The target is a bacterial 4Fe-4S ferredoxin-type domain-containing protein.

Target sequence: MSEFLKNGVLTIEDFEVPPEARRKMGRVIMIECVQKIPCNPCSEVCPQGAITIEGDITNIPRVDFDKCNGCSICIANCPGLAIFAVDESLGDEIAEVGLPYEFMPLPEKGEHVELINRAGEVVGTGKVKRIMKPKSFDKTAVVYLEVPKKLSLDVRFFKRKN

Starting minibinder sequence: PSRRRAMIERYLRQLRRAKNPVRQRYFSSRKHIRMFERILAETTDPEERRLLREILALMRRHRRELQRLA

The predicted pose of the binder on its target:
Amino acid sequence: MSEFLKNGVLTIEDFEVPPEARRKMGRVIMIECVQKIPCNPCSEVCPQGAITIEGDITNIPRVDFDKCNGCSICIANCPGLAIFAVDESLGDEIAEVGLPYEFMPLPEKGEHVELINRAGEVVGTGKVKRIMKPKSFDKTAVVYLEVPKKLSLDVRFFKRKN
Amino acid sequence: PSRRRAMIERYLRQLRRAKNPVRQRYFSSRKHIRMFERILAETTDPEERRLLREILALMRRHRRELQRLA
Repeated sequence: MSEFLKNGVLTIEDFEVPPEARRKMGRVIMIECVQKIPCNPCSEVCPQGAITIEGDITNIPRVDFDKCNGCSICIANCPGLAIFAVDESLGDEIAEVGLPYEFMPLPEKGEHVELINRAGEVVGTGKVKRIMKPKSFDKTAVVYLEVPKKLSLDVRFFKRKN
Repeated sequence: PSRRRAMIERYLRQLRRAKNPVRQRYFSSRKHIRMFERILAETTDPEERRLLREILALMRRHRRELQRLA
């Protein structure tokens, strides 16, 4: 039973984490779904077949990190907004984190933001690198942030400074 | 209680335990709220309807809290 079911606190130990070797090669997604409900949009939309739900449709999805190409389609299609991207291939100081975002106005490329971890705490500052919002995402954008590399697996939201 | 009611009750417990805005995001998405609104519209059992209304009320509250953080 995960800590979330006991005390409402998610930790890295609750999830399948992409191996360091894979994160250093380029963008890869990570699923932080802890709901055991009938749900499969992530596996349905993945063009690489990297996301599967084995056995009962209520099971937590699995990710083949070697098949994942980082396209982030699943991030926007998860109804629970529980999928994130990480890219640790950008040198020693900076990583990229991709996260879903449904609020308006959207942030702008270059905007500095406060970085928020899974506990809801401000843990640093980052910069908006890119926003991906094709019409097929149905008003869910994927926002890519530049973050300190040490926070690449911890940043899960951001706060606008205004 | 039926298997459906038990699933709804489990979902409500998970939602109540999601006490910070980031964890609440899983439950607050526009797509999730619309899914549960549809489920409520098609549900006739009074207790299931009561539980679904509680779920929706919490989802909407969580979404407002996330909006303030954003």

All structures here are computer models, and every effect on binding is predicted from them rather than measured.

Problem: Should the combination of R to E at position 10 and S to K at position 29 be avoided in the binder?

Solution: Yes, binding is predicted to drop, and the starting design remains the running best. Binder R10, in helix 1, only grazes target K36, while the loop residue S29 hydrogen bonds to the backbone of target P79 and rests against L81. A long lysine may fit poorly there, but the mutant cannot be modelled reliably and neither substitution is tested alone.

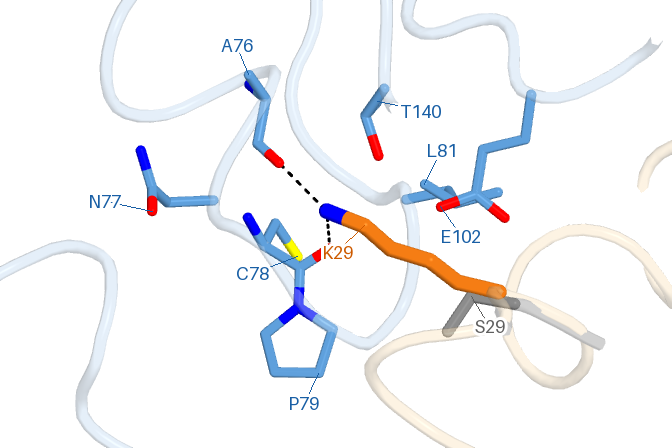
S to K at position 29, with the old side chain in gray, the new one in orange and target residues including P79 and L81 in blue. Only one of the repeated predictions is pictured each time, with dashes for its possible hydrogen bonds; the discussion ignores those that don't recur across predictions.

Problem: Thinking about S to I at position 29 with R to I at position 63. Worth it?

Solution: Probably not; binding is predicted to fall, so neither is kept. Isoleucine can reproduce neither the side-chain hydrogen bonding of binder S29 nor the salt bridge from R63, in helix 4, to target E102. Either loss could matter, although this is an inference, since the mutant's placement on the target is uncertain.

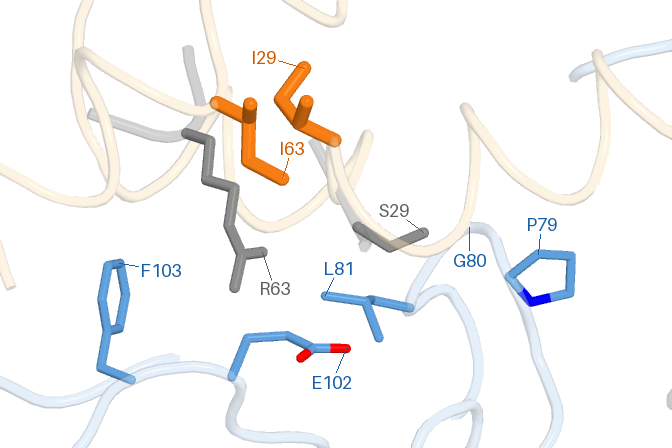
S to I at position 29 and R to I at position 63, with target P79, L81, E102 and F103.

Problem: Would R to T at position 17 hurt how this binder sticks to the target?

Solution: No, little effect is predicted, and the running best stands. Binder R17, in helix 1, hydrogen bonds to the backbone of target L5, whereas threonine only brushes target N7 and G8. That bond seems dispensable, or is offset by new contacts such as binder Y26 against target E32.

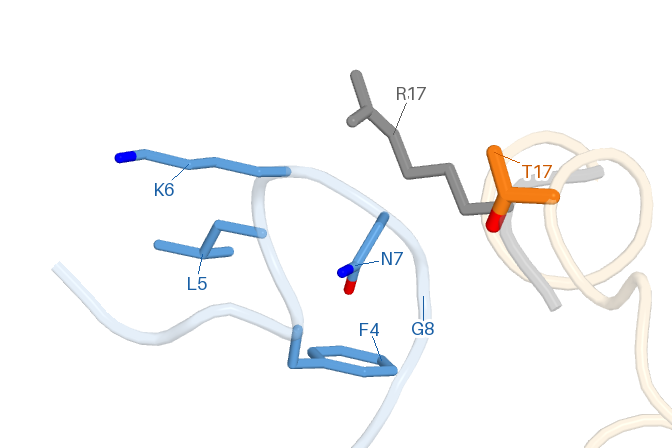
R to T at position 17, with target L5, N7 and G8.

Problem: A short answer for my report, please: what is the expected effect of F to I at position 27 with K to R at position 31?

Solution: Binding is expected to stay about the same, and the pair is not adopted. Binder F27, in helix 2, lies against target F4 and Q35, and binder K31, in helix 3, against target P79. The substitutions preserve hydrophobic character and positive charge respectively, but there is no dependable model to show whether those contacts survive.

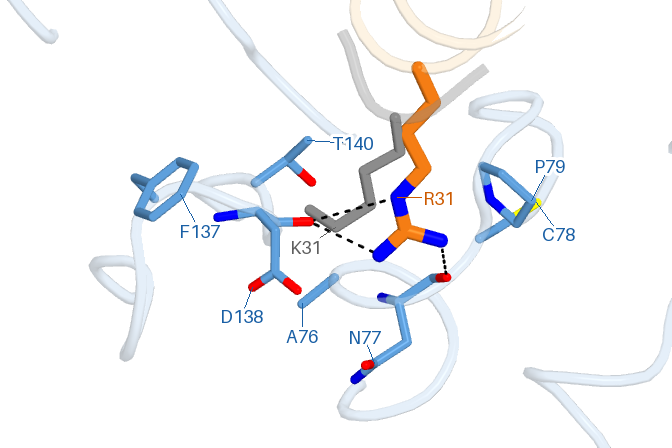
K to R at position 31, with target A76, P79 and D138.

Problem: State how R to K at position 30 alters the interaction between the binder and the target.

Solution: The predicted interaction is essentially unaltered, so arginine stays. Binder R30, in helix 3, forms a salt bridge with target D138 and hydrogen bonds to that residue's backbone. Lysine loses both but keeps the bond from its own backbone to target E102. Binder K31 picks up a bond to the target's D138 backbone, which may compensate.

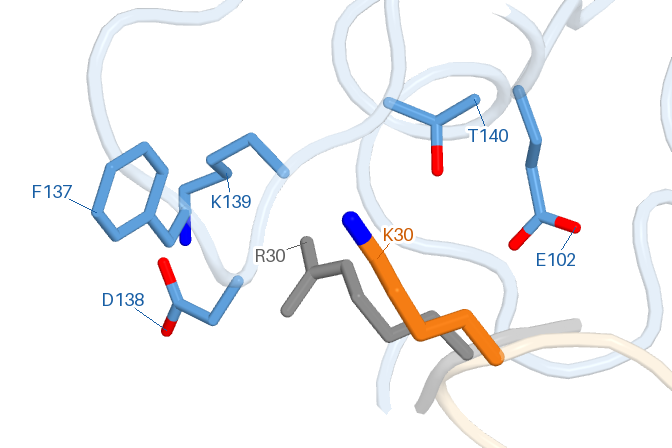
R to K at position 30, with target E102 and D138.

Problem: Should Y to Q at position 11 be avoided?

Solution: No, it is predicted to boost binding, and this mutant becomes the running best. Binder Y11, in helix 1, leans on target I37, while glutamine just reaches target Q35. The hydrogen bond to the target's D138 backbone also passes from binder R30 to K31. The aromatic ring appears unnecessary, but these contacts do not clearly explain the gain.

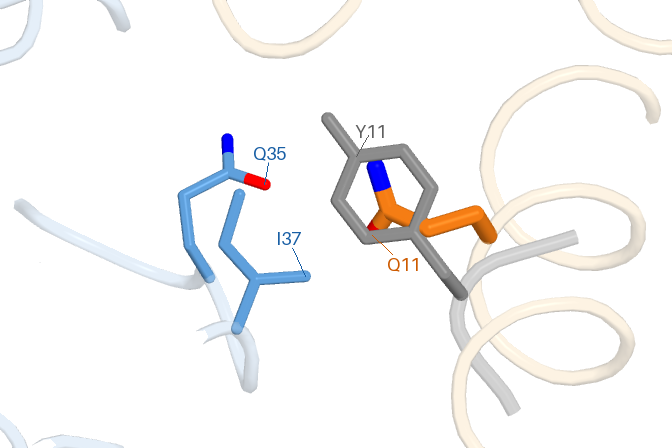
Y to Q at position 11, with target Q35 and I37.

Problem: With Q11 now in the binder, is R to K at position 30 worth it?

Solution: Not for binding; no real change is expected, and it is not kept. Both residues hydrogen bond through their backbone to target E102, and lysine adds some packing against it. A main-chain bond needs no particular side chain, which probably explains the tolerance.

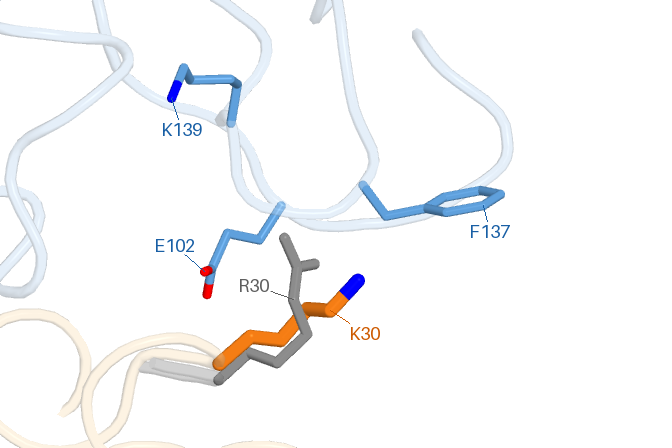
R to K at position 30, with target E102, F137 and K139.

Problem: Would R to Q at position 10 together with N to F at position 20 hurt binding?

Solution: Yes, the pair is predicted to hurt and is discarded. Binder R10 lies along target K36 in the running best, but glutamine finds no stable partner. In the loop after helix 1, binder N20 touches target A119 and G120, and phenylalanine retains only G120. New contacts elsewhere, including a salt bridge from binder R34 to target D138, apparently fail to compensate. The blame cannot be assigned to either substitution alone.

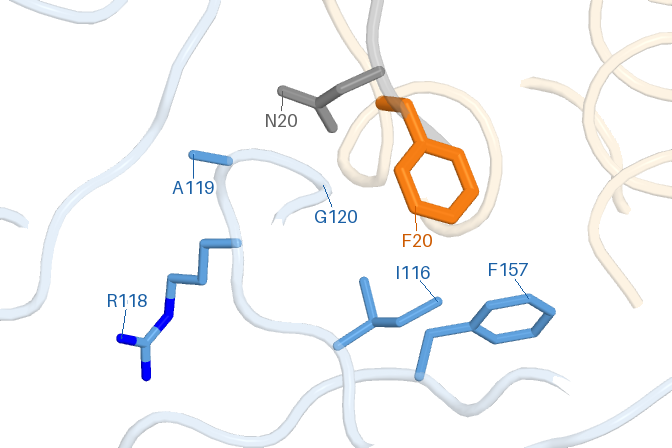
N to F at position 20, with target R118, A119 and G120.

Problem: Briefly, if you would, what is the expected effect of H to R at position 32?

Solution: It is expected to have no real effect, so histidine remains. Binder H32, in helix 3, sits against target Q35 and P79. Arginine keeps the P79 contact and hydrogen bonds to Q35, while binder K31 gains bonds to target A76 and T140. Extra hydrogen bonds need not help, perhaps because they replace bonds to water.

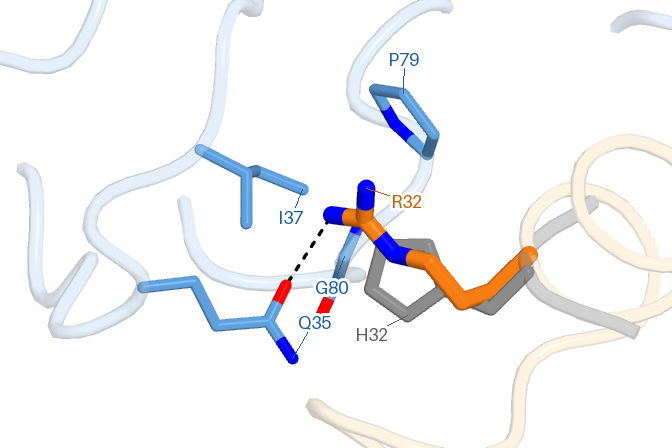
H to R at position 32, with target Q35 and P79.

Problem: State how R to M at position 23 with R to Q at position 30 alters the interaction.

Solution: The predicted interaction is enhanced, and both substitutions enter the running best. Binder R23, in helix 2, contacts target F4 and G8 and bonds to the G8 backbone. Methionine gives up that bond and nestles among target F4, V9, L10 and R118. Binder Q30 preserves the main-chain bond to target E102. A flexible nonpolar side chain plausibly suits the largely hydrophobic patch around target F4, though this mutant does not separate the two effects.

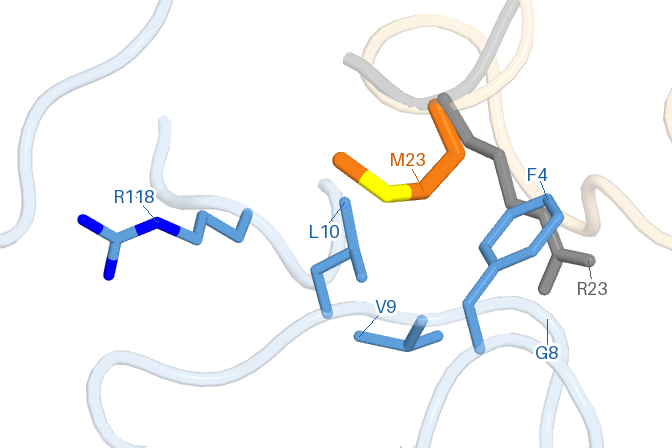
R to M at position 23, with target F4, V9, L10 and R118.

Problem: Should Y to Q at position 26 with Q to R at position 30 be avoided?

Solution: No, modelled binding improves, and both are carried forward. Binder Y26, in helix 2, contacts target L10, E32, V34 and F84 and hydrogen bonds to E32. Glutamine instead bonds to the backbone of target E32 and V34 and fits against C33, G80 and A82. The restored binder R30 adds a bond to the target's F137 backbone. Glutamine's amide can both donate and accept hydrogen bonds, which may suit this stretch of target main chain, but either substitution could contribute.

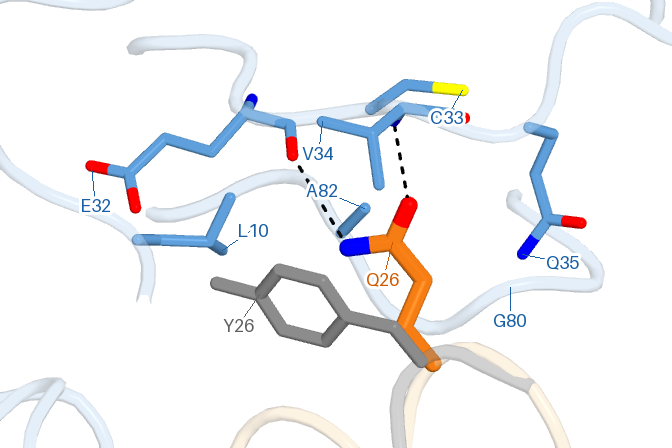
Y to Q at position 26, with target E32, C33, V34 and A82.

Problem: Considering P to Y at position 21 and A to Q at position 70. Worth it?

Solution: No; binding is predicted to fall sharply, and the running best is unchanged. Binder P21, at the start of helix 2, touches target G120 and F157, while tyrosine keeps only F157. The binder's terminal A70 tucks against target Y101 and F103; glutamine bonds to Y101 and contacts F103 and F157. Meanwhile, binder R63 and L66 lose their packing against target F103 and F157 respectively. Added bulk may displace helix 4, or losing proline may unsettle helix 2.

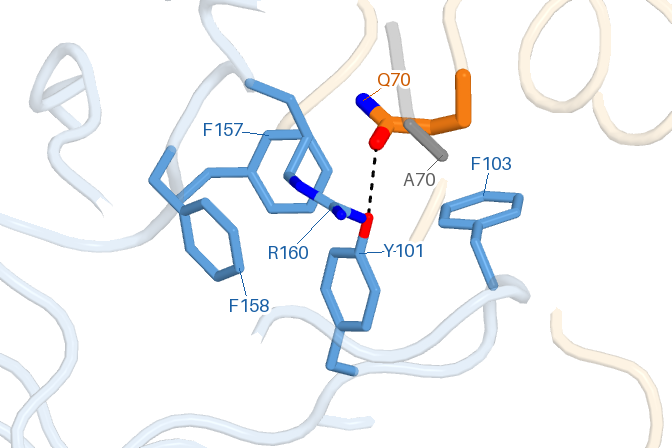
A to Q at position 70, with target Y101, F103 and F157.

Problem: Would R to P at position 3 hurt the binder's hold on the target?

Solution: No, the prediction is about the same, and arginine is retained. Binder R3, early in helix 1, only skims target T58, and proline makes no lasting contact. There seems to be little to lose here, and proline is generally less disruptive in a helix's first turn.

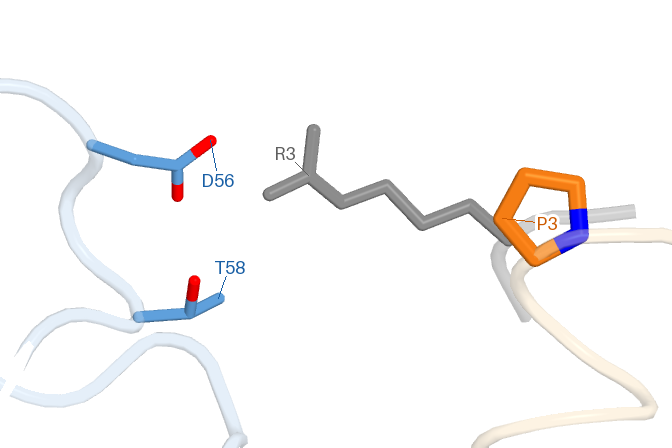
R to P at position 3, with target D56 and T58.

Problem: For my report, what is the expected effect of Q to A at position 14?

Solution: It is expected to enhance binding, and it joins the running best. Both residues make only glancing contact with target F4 and L5. Elsewhere, binder N20 gains a hydrogen bond to the target's G8 backbone, and binder Q26 settles against target Q35. The benefit may be indirect, with the small, helix-favoring alanine steadying helix 1.

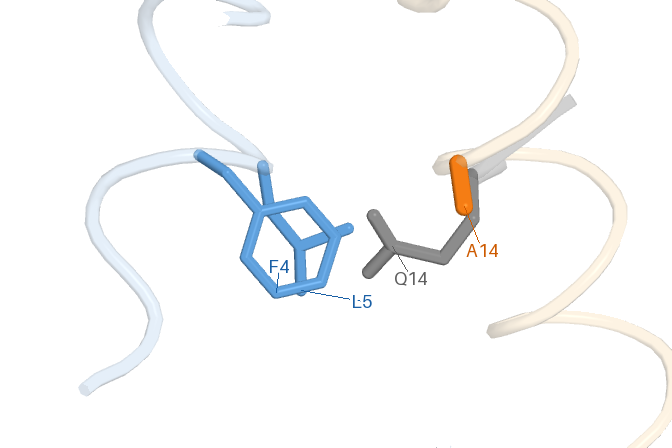
Q to A at position 14, with target F4 and L5.

Problem: State how R to H at position 25 alters the interaction.

Solution: The computed interaction is diminished, so arginine stays. Binder R25, in helix 2, stretches across target L81, F84 and F157 to hydrogen bond with the R156 backbone. Histidine keeps L81 and F157 but turns to target Y101, F103 and the E102 backbone. Binder N20 and Q26 also lose their bonds to target G8 and E32 respectively. Arginine's reach probably helps seat this part of the binder.

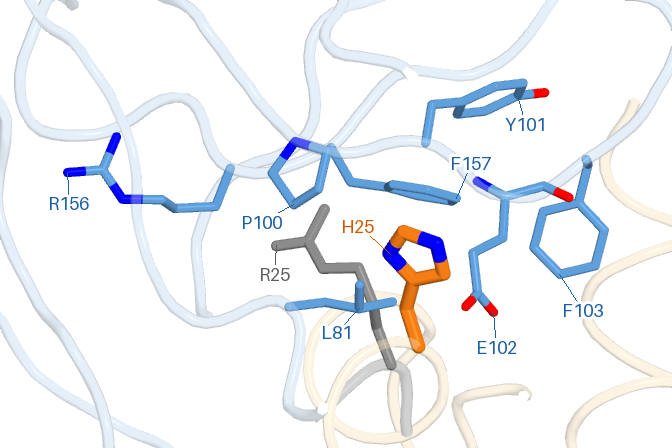
R to H at position 25, with target L81, E102, R156 and F157.

Problem: Should H to F at position 32 be avoided?

Solution: Yes, predicted binding drops, and the mutant is set aside. Phenylalanine keeps histidine's contacts with target Q35 and P79 and adds I37 and G80, but binder Q26 loses its packing against target Q35. Since arginine is tolerated here in an earlier mutant, the site may prefer a polar side chain to a purely hydrophobic ring.

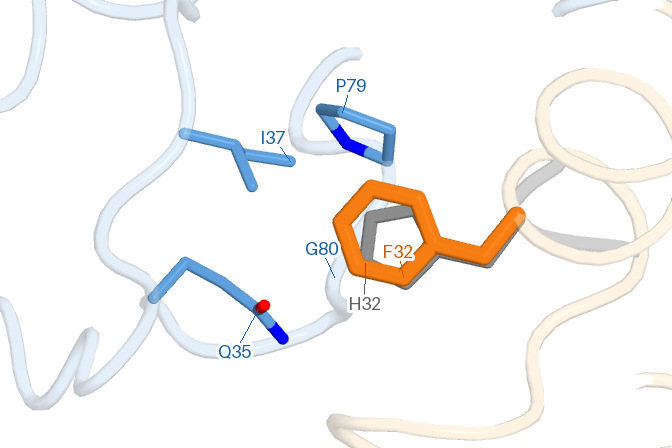
H to F at position 32, with target Q35, I37, P79 and G80.

Problem: What about R to A at position 17? Worth it?

Solution: Probably, yes. A gain in binding is predicted, making this the running best. Binder R17 contacts target L5 and K6 and bonds to the L5 backbone. Alanine only brushes target F4 through G8, while binder M23 gains contact with target G8. Threonine is neutral here in the starting design, so removing arginine may not be the whole explanation; alanine's stronger helix preference, or the intervening substitutions, could matter.

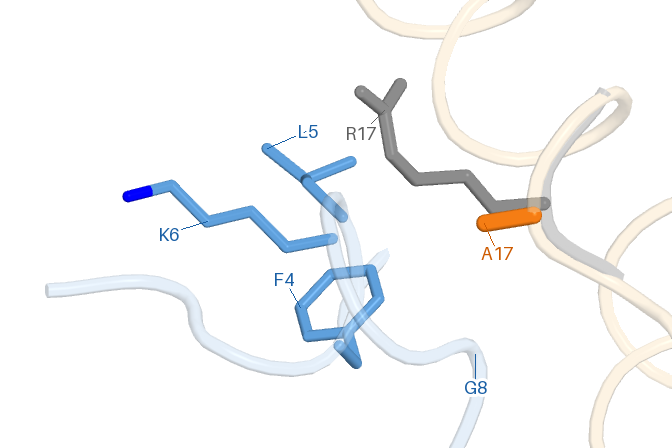
R to A at position 17, with target F4, L5, K6 and G8.

The best design overall is this last mutant: PSRRRAMIERQLRALRAAKNPVMQRQFSSRKHIRMFERILAETTDPEERRLLREILALMRRHRRELQRLA

It is predicted to bind far better than the start. It carries Y to Q at position 11, Q to A at position 14, R to A at position 17, R to M at position 23 and Y to Q at position 26.

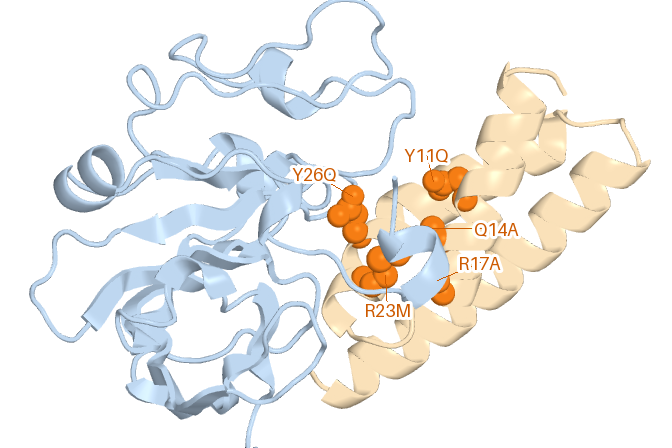
The final complex, with the target in pale blue, the binder in pale orange and the side chains that differ from the start as orange spheres.

The predictions favor an interface centered on binder helix 2: nonpolar M23 against target F4 and L10, a long R25 reaching the target's R156 backbone, and polar Q26 bonding to the backbone of target E32 and V34. The support for M23 and Q26 comes from paired substitutions. On either side, the binder's small polar N20 and S29 bond to the target backbone at G8 and P79. At the binder's far end, R63 pairs with target E102, while L66, L69 and a compact A70 cover the aromatic patch of target Y101, F103 and F157.

Elsewhere in the binder, the predictions favor glutamine at position 11, alanine at 14 and 17, and a polar residue at 32, while position 30 bonds through its backbone and accepts lysine as readily as arginine. They argue against histidine at 25 and phenylalanine at 32. Less certainly, because the evidence comes from double mutants, they also argue against replacing R10 or R63 and against larger side chains at 20, 21, 29 and 70.